# Fitting an antibody Fv to the side of a helix bundle

The side of a helix bundle is an awkward surface to bind. Nonpolar side chains that favor burial lie beside charged ones that favor water, and a binder has to accommodate both within one footprint. Here the target is a four-helix bundle protein from the Patescibacteria group, and the binder is an antibody Fv. Every structure and binding effect described is computed rather than measured.

Target sequence: MQSFKELIVWQRAMELVREVYKASAKLPNTEMYGLTNQMRRCAVSIPSNIAEGRKRGTQRDFTQFLRIADGSAAELETQILLACDLYQVKEFERSKELLSEVQKMLGAIIRTFSLQAASYKLPARKKQHA

Starting Fv: VH: QVQLQESGPGLVKPSETLSLTCTVSGFSGSYVKYHWVRQAPGKGLEWLGVIDHKGNTNYNTPFTSRLTISVDTSKNQFSLKLSSVTAADTAVYYCARSRFNAMKHWGQGTLVTVSS VL: EIVLTQSPDFQSVTPKEKVTITCRASQSFEIDLHWYQQKPDQSPKLLIKHALILVSGIPSRFSGSGSGTDFTLTINSLEAEDAATYYCQQSDNGLYTFGQGTKLEIK

Structure prediction before any mutation:
């Protein structure tokens, strides 16, 4: 079983966290415990849930944690848009790029595993013998 | 700018060891790896093996008994040795650098001919 | 031991057509698949990374899709300069594999 550290989506999510920390440092100090704190927590949640899902040992659990990570990605997207709107900052362009990449990867993996699970049926015992 | 350049003899006799060196513009840390890939005339790409800057290697299964890849970070080089060569080892040999497993940077390639 | 099988092996196409090349893996993996273009006497050139992501500097007519076992490279409006051989490449468990190649020829 491949370690979560070898997953490309986890590696890119880790880079996203680093970029969010750099960019959010440019927000006003009045946001230190507000928007800045929330953005950083959401960013960290993305690779954290990917890692936890991988450690759970079933594809069903992995997919569910990927959905949680995808939810955190949408929350972070909203917070970045708010930061840019409220403060007209441009420091989030790299973060937006990486977030879009991570969201595309999560969406593709989740879709593939959801289709595999939906096509998996308990076979009728009489049909298995045909 | 990332640059890679292969060097070494273009002619090797059967049963001898093919030895090539790739000079790189520098080694970097996370998720960067260095590869040897070859292409026989008229054929497709064949991955041979990989090394990181710490010297950890993985080799393509058919080559595990004949292939050695090494790194010399003080010279900005990594190297290939392929022992007991035959005419089947005649190919263009590329070195390449990957980040996140995608090989964005390649050398120009060097033709090595195995012939008596 | 992942084997990558490309389809078709060869295709002759007219400029401005949409071209689709497929890559099938013998075992499922997430999205660690990459597409390369190679012209005669040149090194391979990375086009698409991680199945989906267009590499900076590559024309937007190139796109990639898929995950698991089935991956696709698409060229939306083929140009004459796109005549080349195309390879998919994966990594899994520290091993790397190329598909056998797809040669595109322009009429």
């Amino acid at each position: 079983m491949q370690s979560f550290k070898e997953l490309i989506v986890w590696q890119r999510a880790m880079e996203l966290v680093r970029e969010v920390y750099k960019a959010s440092a440019k927000l006003p100090n009045t946001e230190m415990y507000g928007l800045t704190n929330q953005m950083r927590r959401c960013a960290v949640s993305i690779p954290s849930n990917i890692a936890e899902g991988r450690k759970r040992g079933t594809q069903r659990d992995f997919t569910q944690f990927l959905r949680i990570a995808d939810g955190s990605a949408a929350e972070l997207e909203t917070q970045i848009l708010l930061a840019c709107d409220l403060y007209q900052v441009k420091e989030f362009e790299r973060s937006k790029e990486l977030l879009s990449e991570v969201q595309k990867m999560l969406g593709a993996i989740i879709r593939t595993f959801s289709l595999q699970a939906a096509s998996y049926k308990l076979p009728a015992r009489k049909k298995q013998h045909a | 700018q990332v640059q890679l350049q292969e060097s070494g003899p273009g002619l090797v006799k059967p049963s001898e060891t093919l030895s090539l060196t790739c000079t790189v513009s520098g080694f970097s840390g996370s998720y960067v790896k260095y590869h040897w890939v070859r292409q026989a005339p008229g054929k497709g790409l064949e991955w041979l093996g990989v090394i990181d800057h710490k010297g950890n290697t993985n080799y393509n299964t058919p080559f595990t008994s004949r292939l050695t890849i090494s790194v010399d970070t003080s010279k900005n080089q990594f190297s290939l040795k392929l022992s007991s060569v035959t005419a089947a080892d005649t190919a263009v040999y590329y070195c390449a650098r990957s980040r996140f497993n995608a090989m964005k940077h390649w050398g120009q390639g060097t033709l090595v001919t195995v012939s008596s | 031991e992942i084997v990558l099988t490309q389809s078709p092996d060869f295709q002759s196409v007219t400029p401005k057509e949409k071209v689709t090349i497929t890559c099938r893996a013998s075992q499922s993996f997430e999205i660690d698949l990459h597409w390369y273009q190679q012209k005669p006497d040149q090194s391979p050139k990375l086009l698409i990374k991680h199945a989906l992501i267009l590499v900076s500097g590559i024309p937007s007519r190139f796109s990639g899709s898929g995950s698991g076992t089935d991956f696709t490279l698409t060229i939306n409006s083929l140009e004459a300069e796109d005549a080349a051989t195309y390879y998919c490449q994966q990594s899994d468990n520290g091993l790397y594999t190329f598909g056998q190649g797809t040669k595109l020829e322009i009429k």

The prefixes H: and L: mark the binder's heavy and light chains, and unprefixed residues belong to the target. Numbering runs sequentially along each chain and follows no antibody scheme. Each mutant is made from, and compared with, the baseline, meaning the best design so far.

## H:R99H + L:E30F

Both original residues form salt bridges: H:R99 in CDR-H3 with E15, and L:E30 in CDR-L1 with R54. The latter also rests against I109. The mutant is expected to be a much weaker binder and is dropped. It has no reliable bound pose, so the loss of the charges cannot be separated from the fit of the new rings.

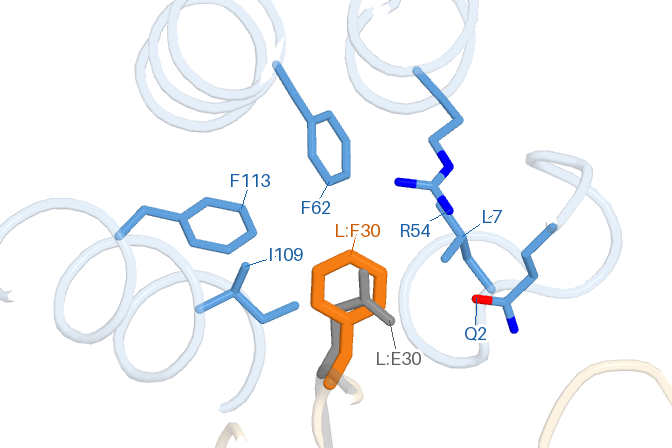
L:E30F near R54, F62, I109 and F113, with the old side chain in gray, the new one in orange and target residues in blue. The close-ups each come from a single predicted structure, whose polar contacts are dashed; some don't hold up in repeat predictions, and the text doesn't count them.

## H:R99K + L:E30G + L:L52A + L:I53N

The same salt-bridging residues change, along with two in CDR-L2: L:L52 lies against K104, and L:I53 against E101 and K104. Predicted affinity decreases sharply, and the baseline stays. No convincing complex emerges. Stripping away this much side-chain surface may cost packing, but no single swap can be blamed.

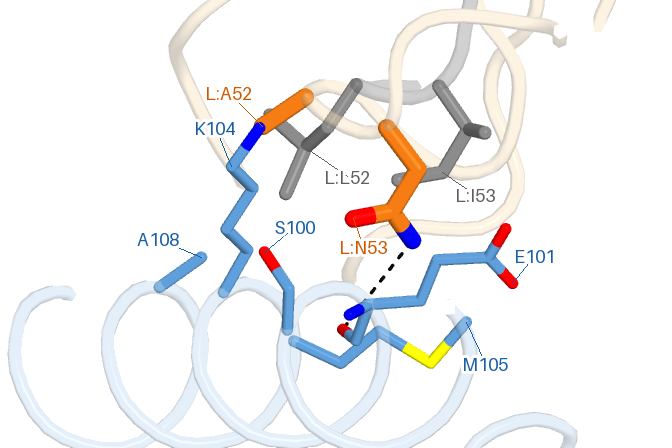
L:I53N and L:L52A beside E101, K104, M105 and A108.

## L:E30Y + L:L52M

Tyrosine replaces the glutamate that meets R54 and I109, and methionine replaces the leucine on K104. The pair is predicted to be strongly deleterious and is discarded. With the pose uncertain, the bulky ring and the more flexible methionine both remain suspects.

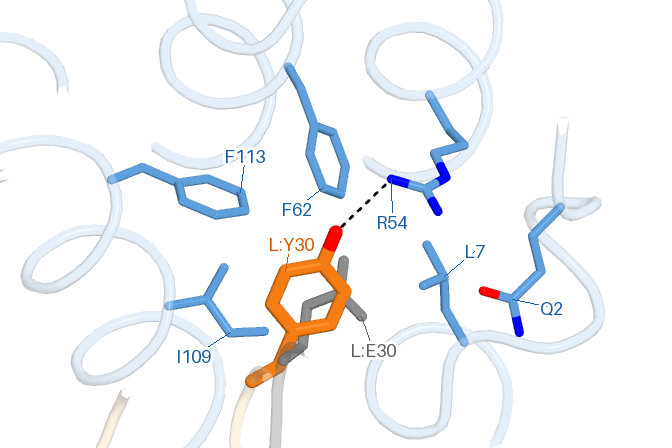
L:E30Y among L7, R54, F62, I109 and F113.

## H:F100L + L:I31V

H:F100 in CDR-H3 lies across Q11 and R12, while L:I31 in CDR-L1 touches I8, M105 and I109. Shrinking both is predicted to be neutral, so the baseline is unchanged. H:L100 keeps its partners and adds I8, just as L:V31 lets go of I8 but holds M105 and I109. The gain and the loss may cancel.

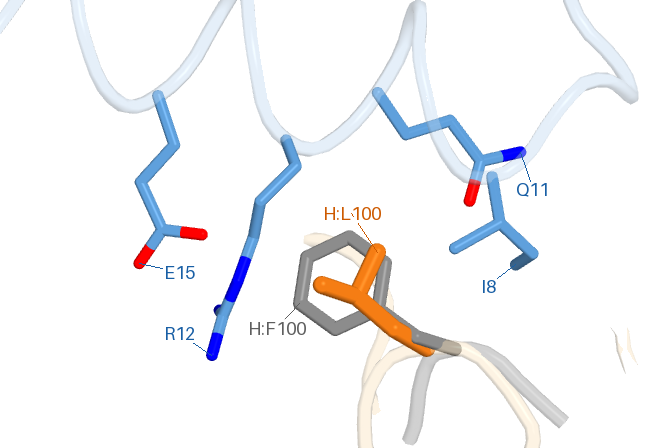
H:F100L against I8, Q11, R12 and E15.

## H:V32I + H:F100L

The phenylalanine on Q11 and R12 again becomes leucine, now with a swap at H:V32, a CDR-H1 residue without a stable target contact. Predicted affinity decreases steeply, and neither swap is kept. The Fv cannot be placed with confidence, and the contacts do not explain so large an effect from such mild changes.

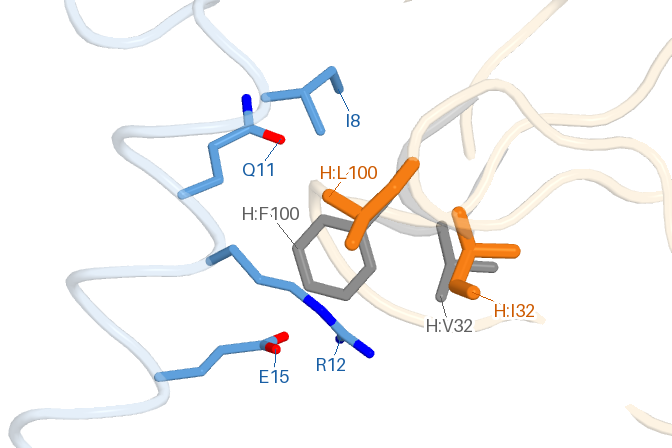
H:F100L and H:V32I, shown with I8, Q11, R12 and E15.

## H:F100K + L:E30D

Lysine replaces the ring on Q11 and R12, and the acid paired with R54 loses a methylene. This is expected to be a far weaker binder and is set aside. There is no trustworthy pose, though a positive charge beside R12 is a plausible liability.

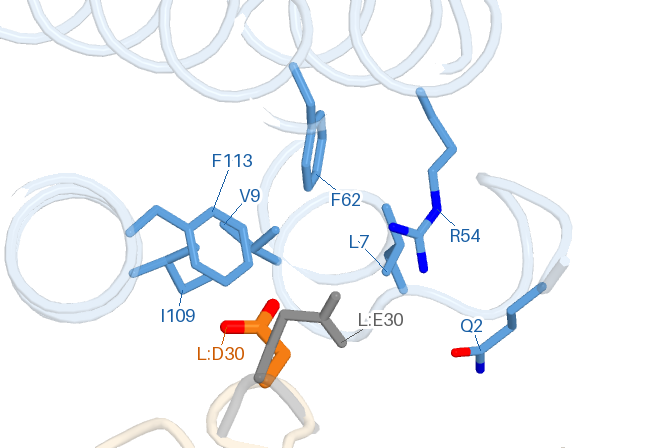
L:E30D laid onto the baseline pose, near R54, F62, I109 and F113.

## L:D32P + L:I53Q

L:D32 in CDR-L1 sits against I8, and L:I53 against E101 and K104. Together the swaps are predicted to be highly deleterious, leaving the baseline in place. The binding mode is unresolved. Proline might distort the loop, or glutamine might cover the aliphatic stems of E101 and K104 poorly.

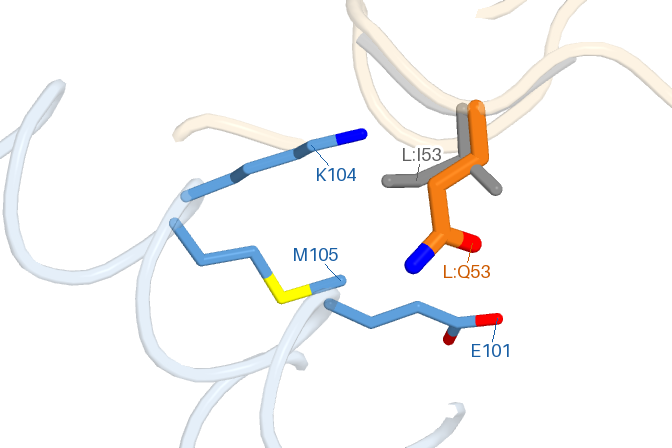
L:I53Q superimposed on the baseline pose, beside E101, K104 and M105.

## H:G29S + H:H53E + H:K104E + L:I53V

The heavy-chain swaps fall one in each CDR, at positions with no persistent target contact. Only L:I53 touches the bundle, at E101 and K104. Predicted affinity decreases greatly, and the mutant is dropped. No dependable pose shows why, although the shift toward negative charge could act indirectly on the loops.

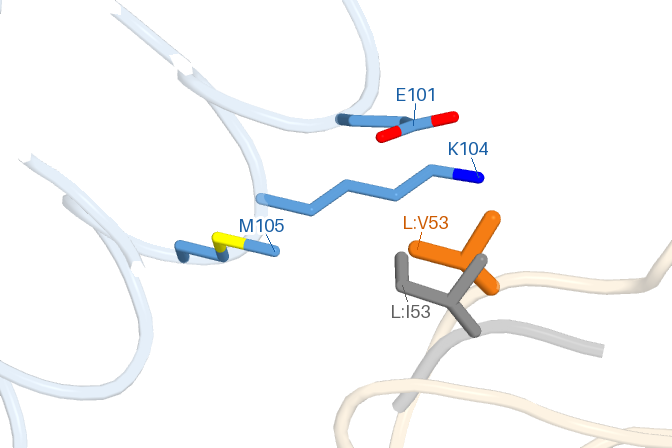
L:I53V next to E101, K104 and M105.

## H:Y31N + L:D32F

H:Y31 in CDR-H1 gives up the ring that leans on Q11, while L:D32, next to I8, gains a ring. The result is expected to be a much weaker binder and is not kept. Its placement is uncertain, so lost packing at Q11 and crowding at I8 are only possibilities.

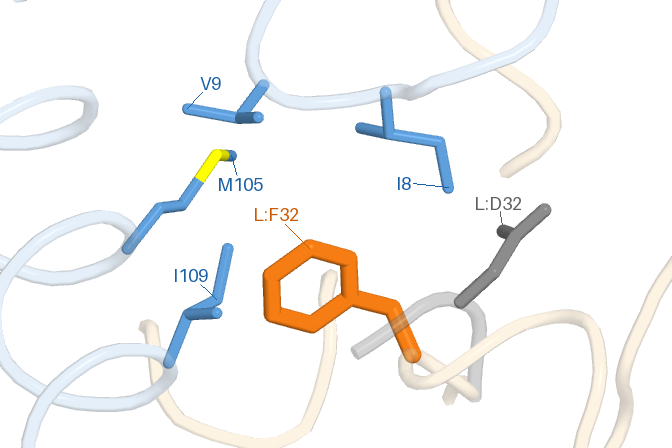
L:D32F with I8, V9, M105 and I109.

## H:F100W + L:E30D + L:K49A + L:H50F

H:F100 covers Q11 and R12, and L:E30 meets R54 and I109. Framework residue L:K49 sits near the like-charged R12, and L:H50 in CDR-L2 touches I8 and M105. The combination is predicted to be severely deleterious, and the baseline holds. No clear pose remains. Any relief of repulsion at R12 is apparently outweighed.

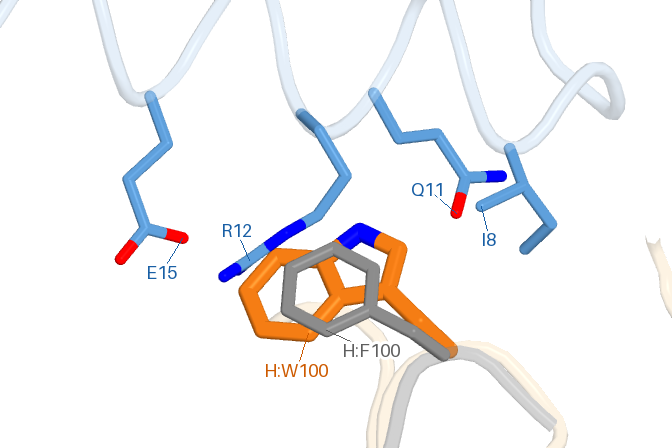
H:F100W placed on the baseline pose, near I8, Q11, R12 and E15.

## L:E30L + L:I31V

Leucine replaces the glutamate that bridges to R54 and rests on I109, and its neighbor on I8, M105 and I109 shortens to valine. Predicted affinity increases greatly, and this mutant becomes the baseline.

L:L30 gives up the salt bridge and nestles against F62, I109 and F113. L:V31 retains M105 and I109, and L:L52 picks up A108. Burying a leucine in this nonpolar patch is probably worth more than the ion pair, which must pay to shed water. Since L:I31V also appears in a neutral mutant, leucine is the likelier contributor, though it is never tested alone. Hydrophobicity may not be sufficient: the phenylalanine and tyrosine mutants fare badly, whether through ring shape or their accompanying swaps.

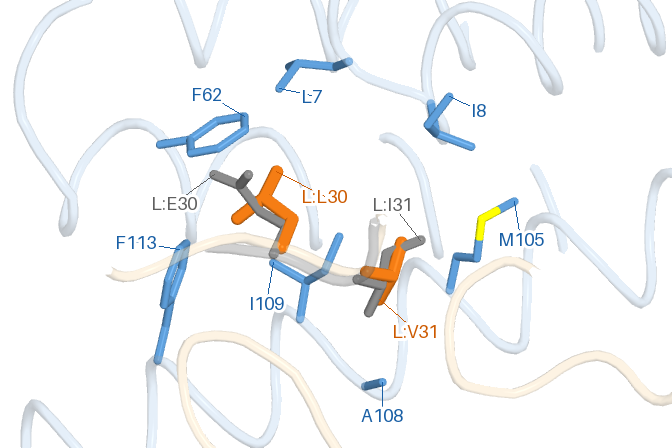
L:E30L and L:I31V among I8, F62, M105, I109 and F113.

## H:Y31H + L:L52F

H:Y31 touches Q11, and L:L52 now lies against K104, M105 and A108. This mutant is expected to be a far weaker binder than the new baseline and is discarded. Both new side chains keep those partners, but L:H50 loses a contact with R12 and L:I53 loses K104. The phenylalanine may nudge CDR-L2 away from the bundle, although the smaller, more polar H:H31 could also contribute.

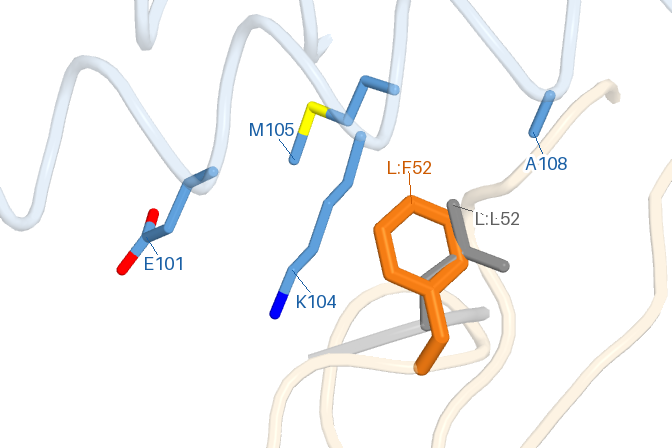
L:L52F facing E101, K104, M105 and A108.

## H:F100W + L:D32W

Tryptophans replace the phenylalanine on Q11 and R12 and the aspartate on I8. Predicted affinity decreases drastically, so the baseline stands. The complex is poorly defined, perhaps because two indoles cannot fit along the same short stretch of helix.

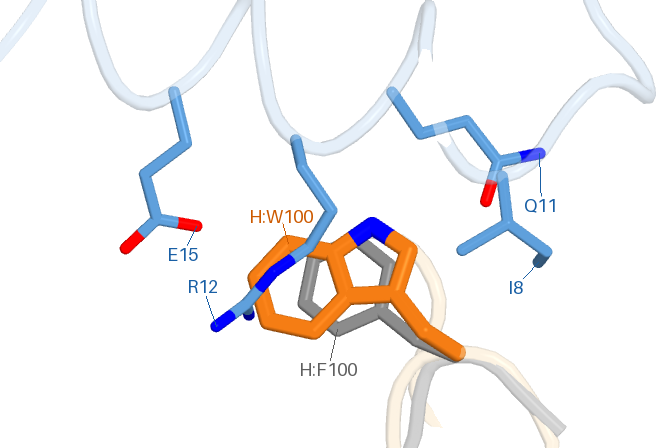
H:F100W alongside I8, Q11, R12 and E15.

## H:R99D + L:S91G

In the baseline, H:R99 pairs with E15 but also lies close to the positive R12. L:S91 in CDR-L3 has no regular target partner. The swaps are predicted to be beneficial, and both enter the baseline.

Neither new residue makes a lasting target contact. Removing repulsion from R12 may more than repay the lost salt bridge, or glycine may let CDR-L3 relax. This mutant cannot distinguish the two.

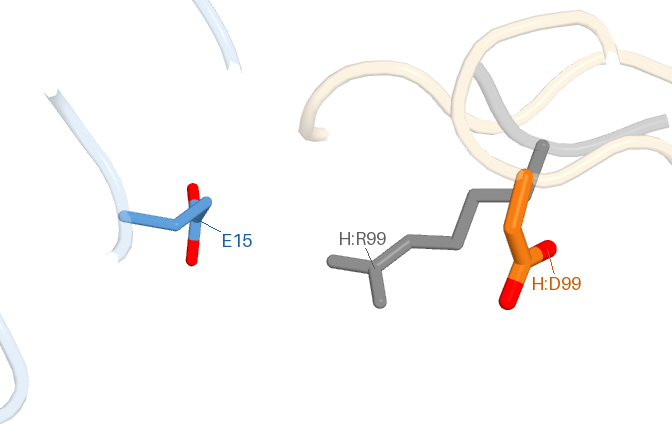
H:R99D shown with E15.

## H:F100L + L:N93G

Leucine again replaces the ring on Q11 and R12, and glycine replaces a CDR-L3 asparagine that only grazes E6. Predicted affinity is essentially unchanged, and the mutant is not adopted.

H:L100 adds I8, and L:G93 still just brushes E6. H:Y31 reaches E15, while H:D99 forms a salt bridge with R12 but comes near the like-charged E15. Meanwhile H:N101 loses I8 and L:H50 loses R12, so the rearrangement looks like an even trade.

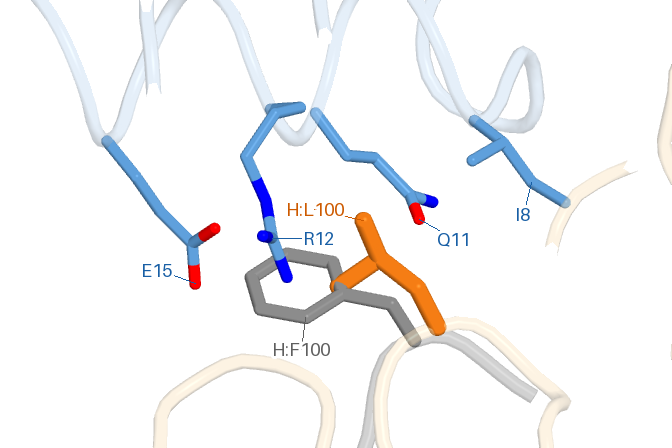
H:F100L with I8, Q11, R12 and E15 around it.

## H:V32I + H:F100L + L:L52V + L:D92T

H:F100 lies on Q11 and R12, and L:L52 on K104, M105 and A108. Neither H:V32 nor L:D92, in CDR-L3, consistently touches the target. This mutant is expected to be a stronger binder, and all four swaps are carried forward.

H:L100 spans I8, Q11 and R12, and L:V52 keeps K104 and A108 while releasing M105. L:T92 skims Q2, and H:I32 has no steady partner. The surrounding contacts shift just as in the preceding neutral mutant, including the H:D99 bridge to R12, so they do not explain the gain by themselves. The difference may lie with the valine, the removed acid or loop packing around H:I32. Context evidently matters, because H:V32I + H:F100L is predicted to be strongly deleterious in the starting Fv.

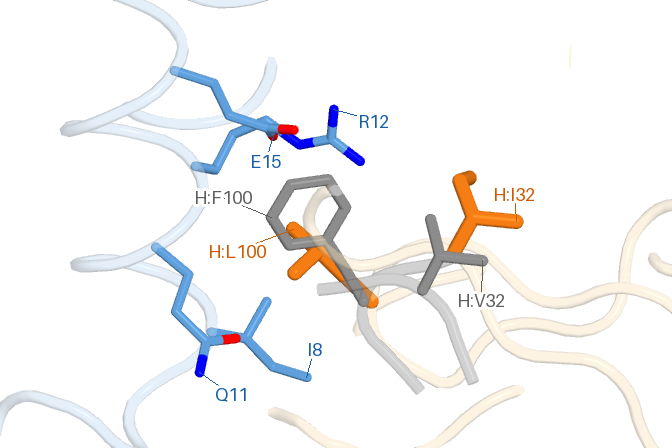
H:F100L and H:V32I in a view of I8, Q11, R12 and E15.

## What this target wants from a binder

The best design carries H:V32I + H:R99D + H:F100L + L:E30L + L:I31V + L:L52V + L:S91G + L:D92T. Its interface is modelled with confidence, and it is expected to be a far stronger binder than the start.

Final Fv: VH: QVQLQESGPGLVKPSETLSLTCTVSGFSGSYIKYHWVRQAPGKGLEWLGVIDHKGNTNYNTPFTSRLTISVDTSKNQFSLKLSSVTAADTAVYYCARSDLNAMKHWGQGTLVTVSS VL: EIVLTQSPDFQSVTPKEKVTITCRASQSFLVDLHWYQQKPDQSPKLLIKHAVILVSGIPSRFSGSGSGTDFTLTINSLEAEDAATYYCQQGTNGLYTFGQGTKLEIK

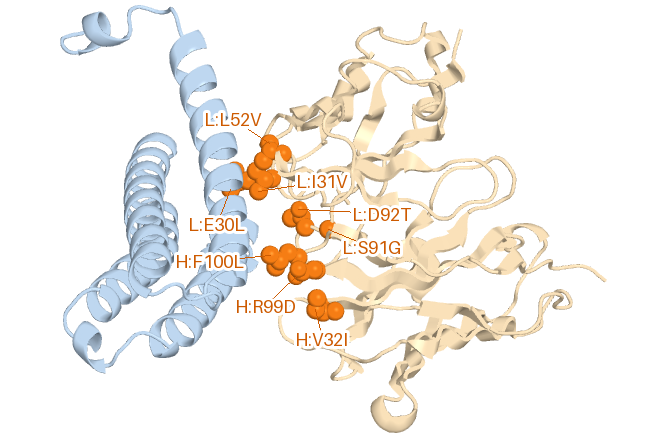
The whole final complex, with the target in pale blue, the binder in pale orange and side chains that differ from the start as orange spheres.

The predictions favor moderately sized aliphatic side chains across this surface. The clearest case is leucine at L:30, which ends up against L7, F62, I109 and F113, with L:V31 beside it on M105 and I109. L:V52 and L:I53 extend the packing over A108, K104 and E101. Among the retained polar residues, L:D32 and L:H50 cover I8, L:K49 pairs with E101 despite nearby R12, and L:S67 hydrogen-bonds to T112 and the A108 backbone.

On the heavy chain, the favored design has tyrosine at H:31 over Q11 and E15, a nonpolar residue at H:100, where leucine and phenylalanine both serve, and aspartate in place of arginine at H:99, near R12.

The predictions argue against aromatics at L:30, L:32 and L:52, proline at L:32, tryptophan or lysine at H:100, and polar amides at L:53. Each of these appears only alongside other swaps, so they are cautions to test one at a time.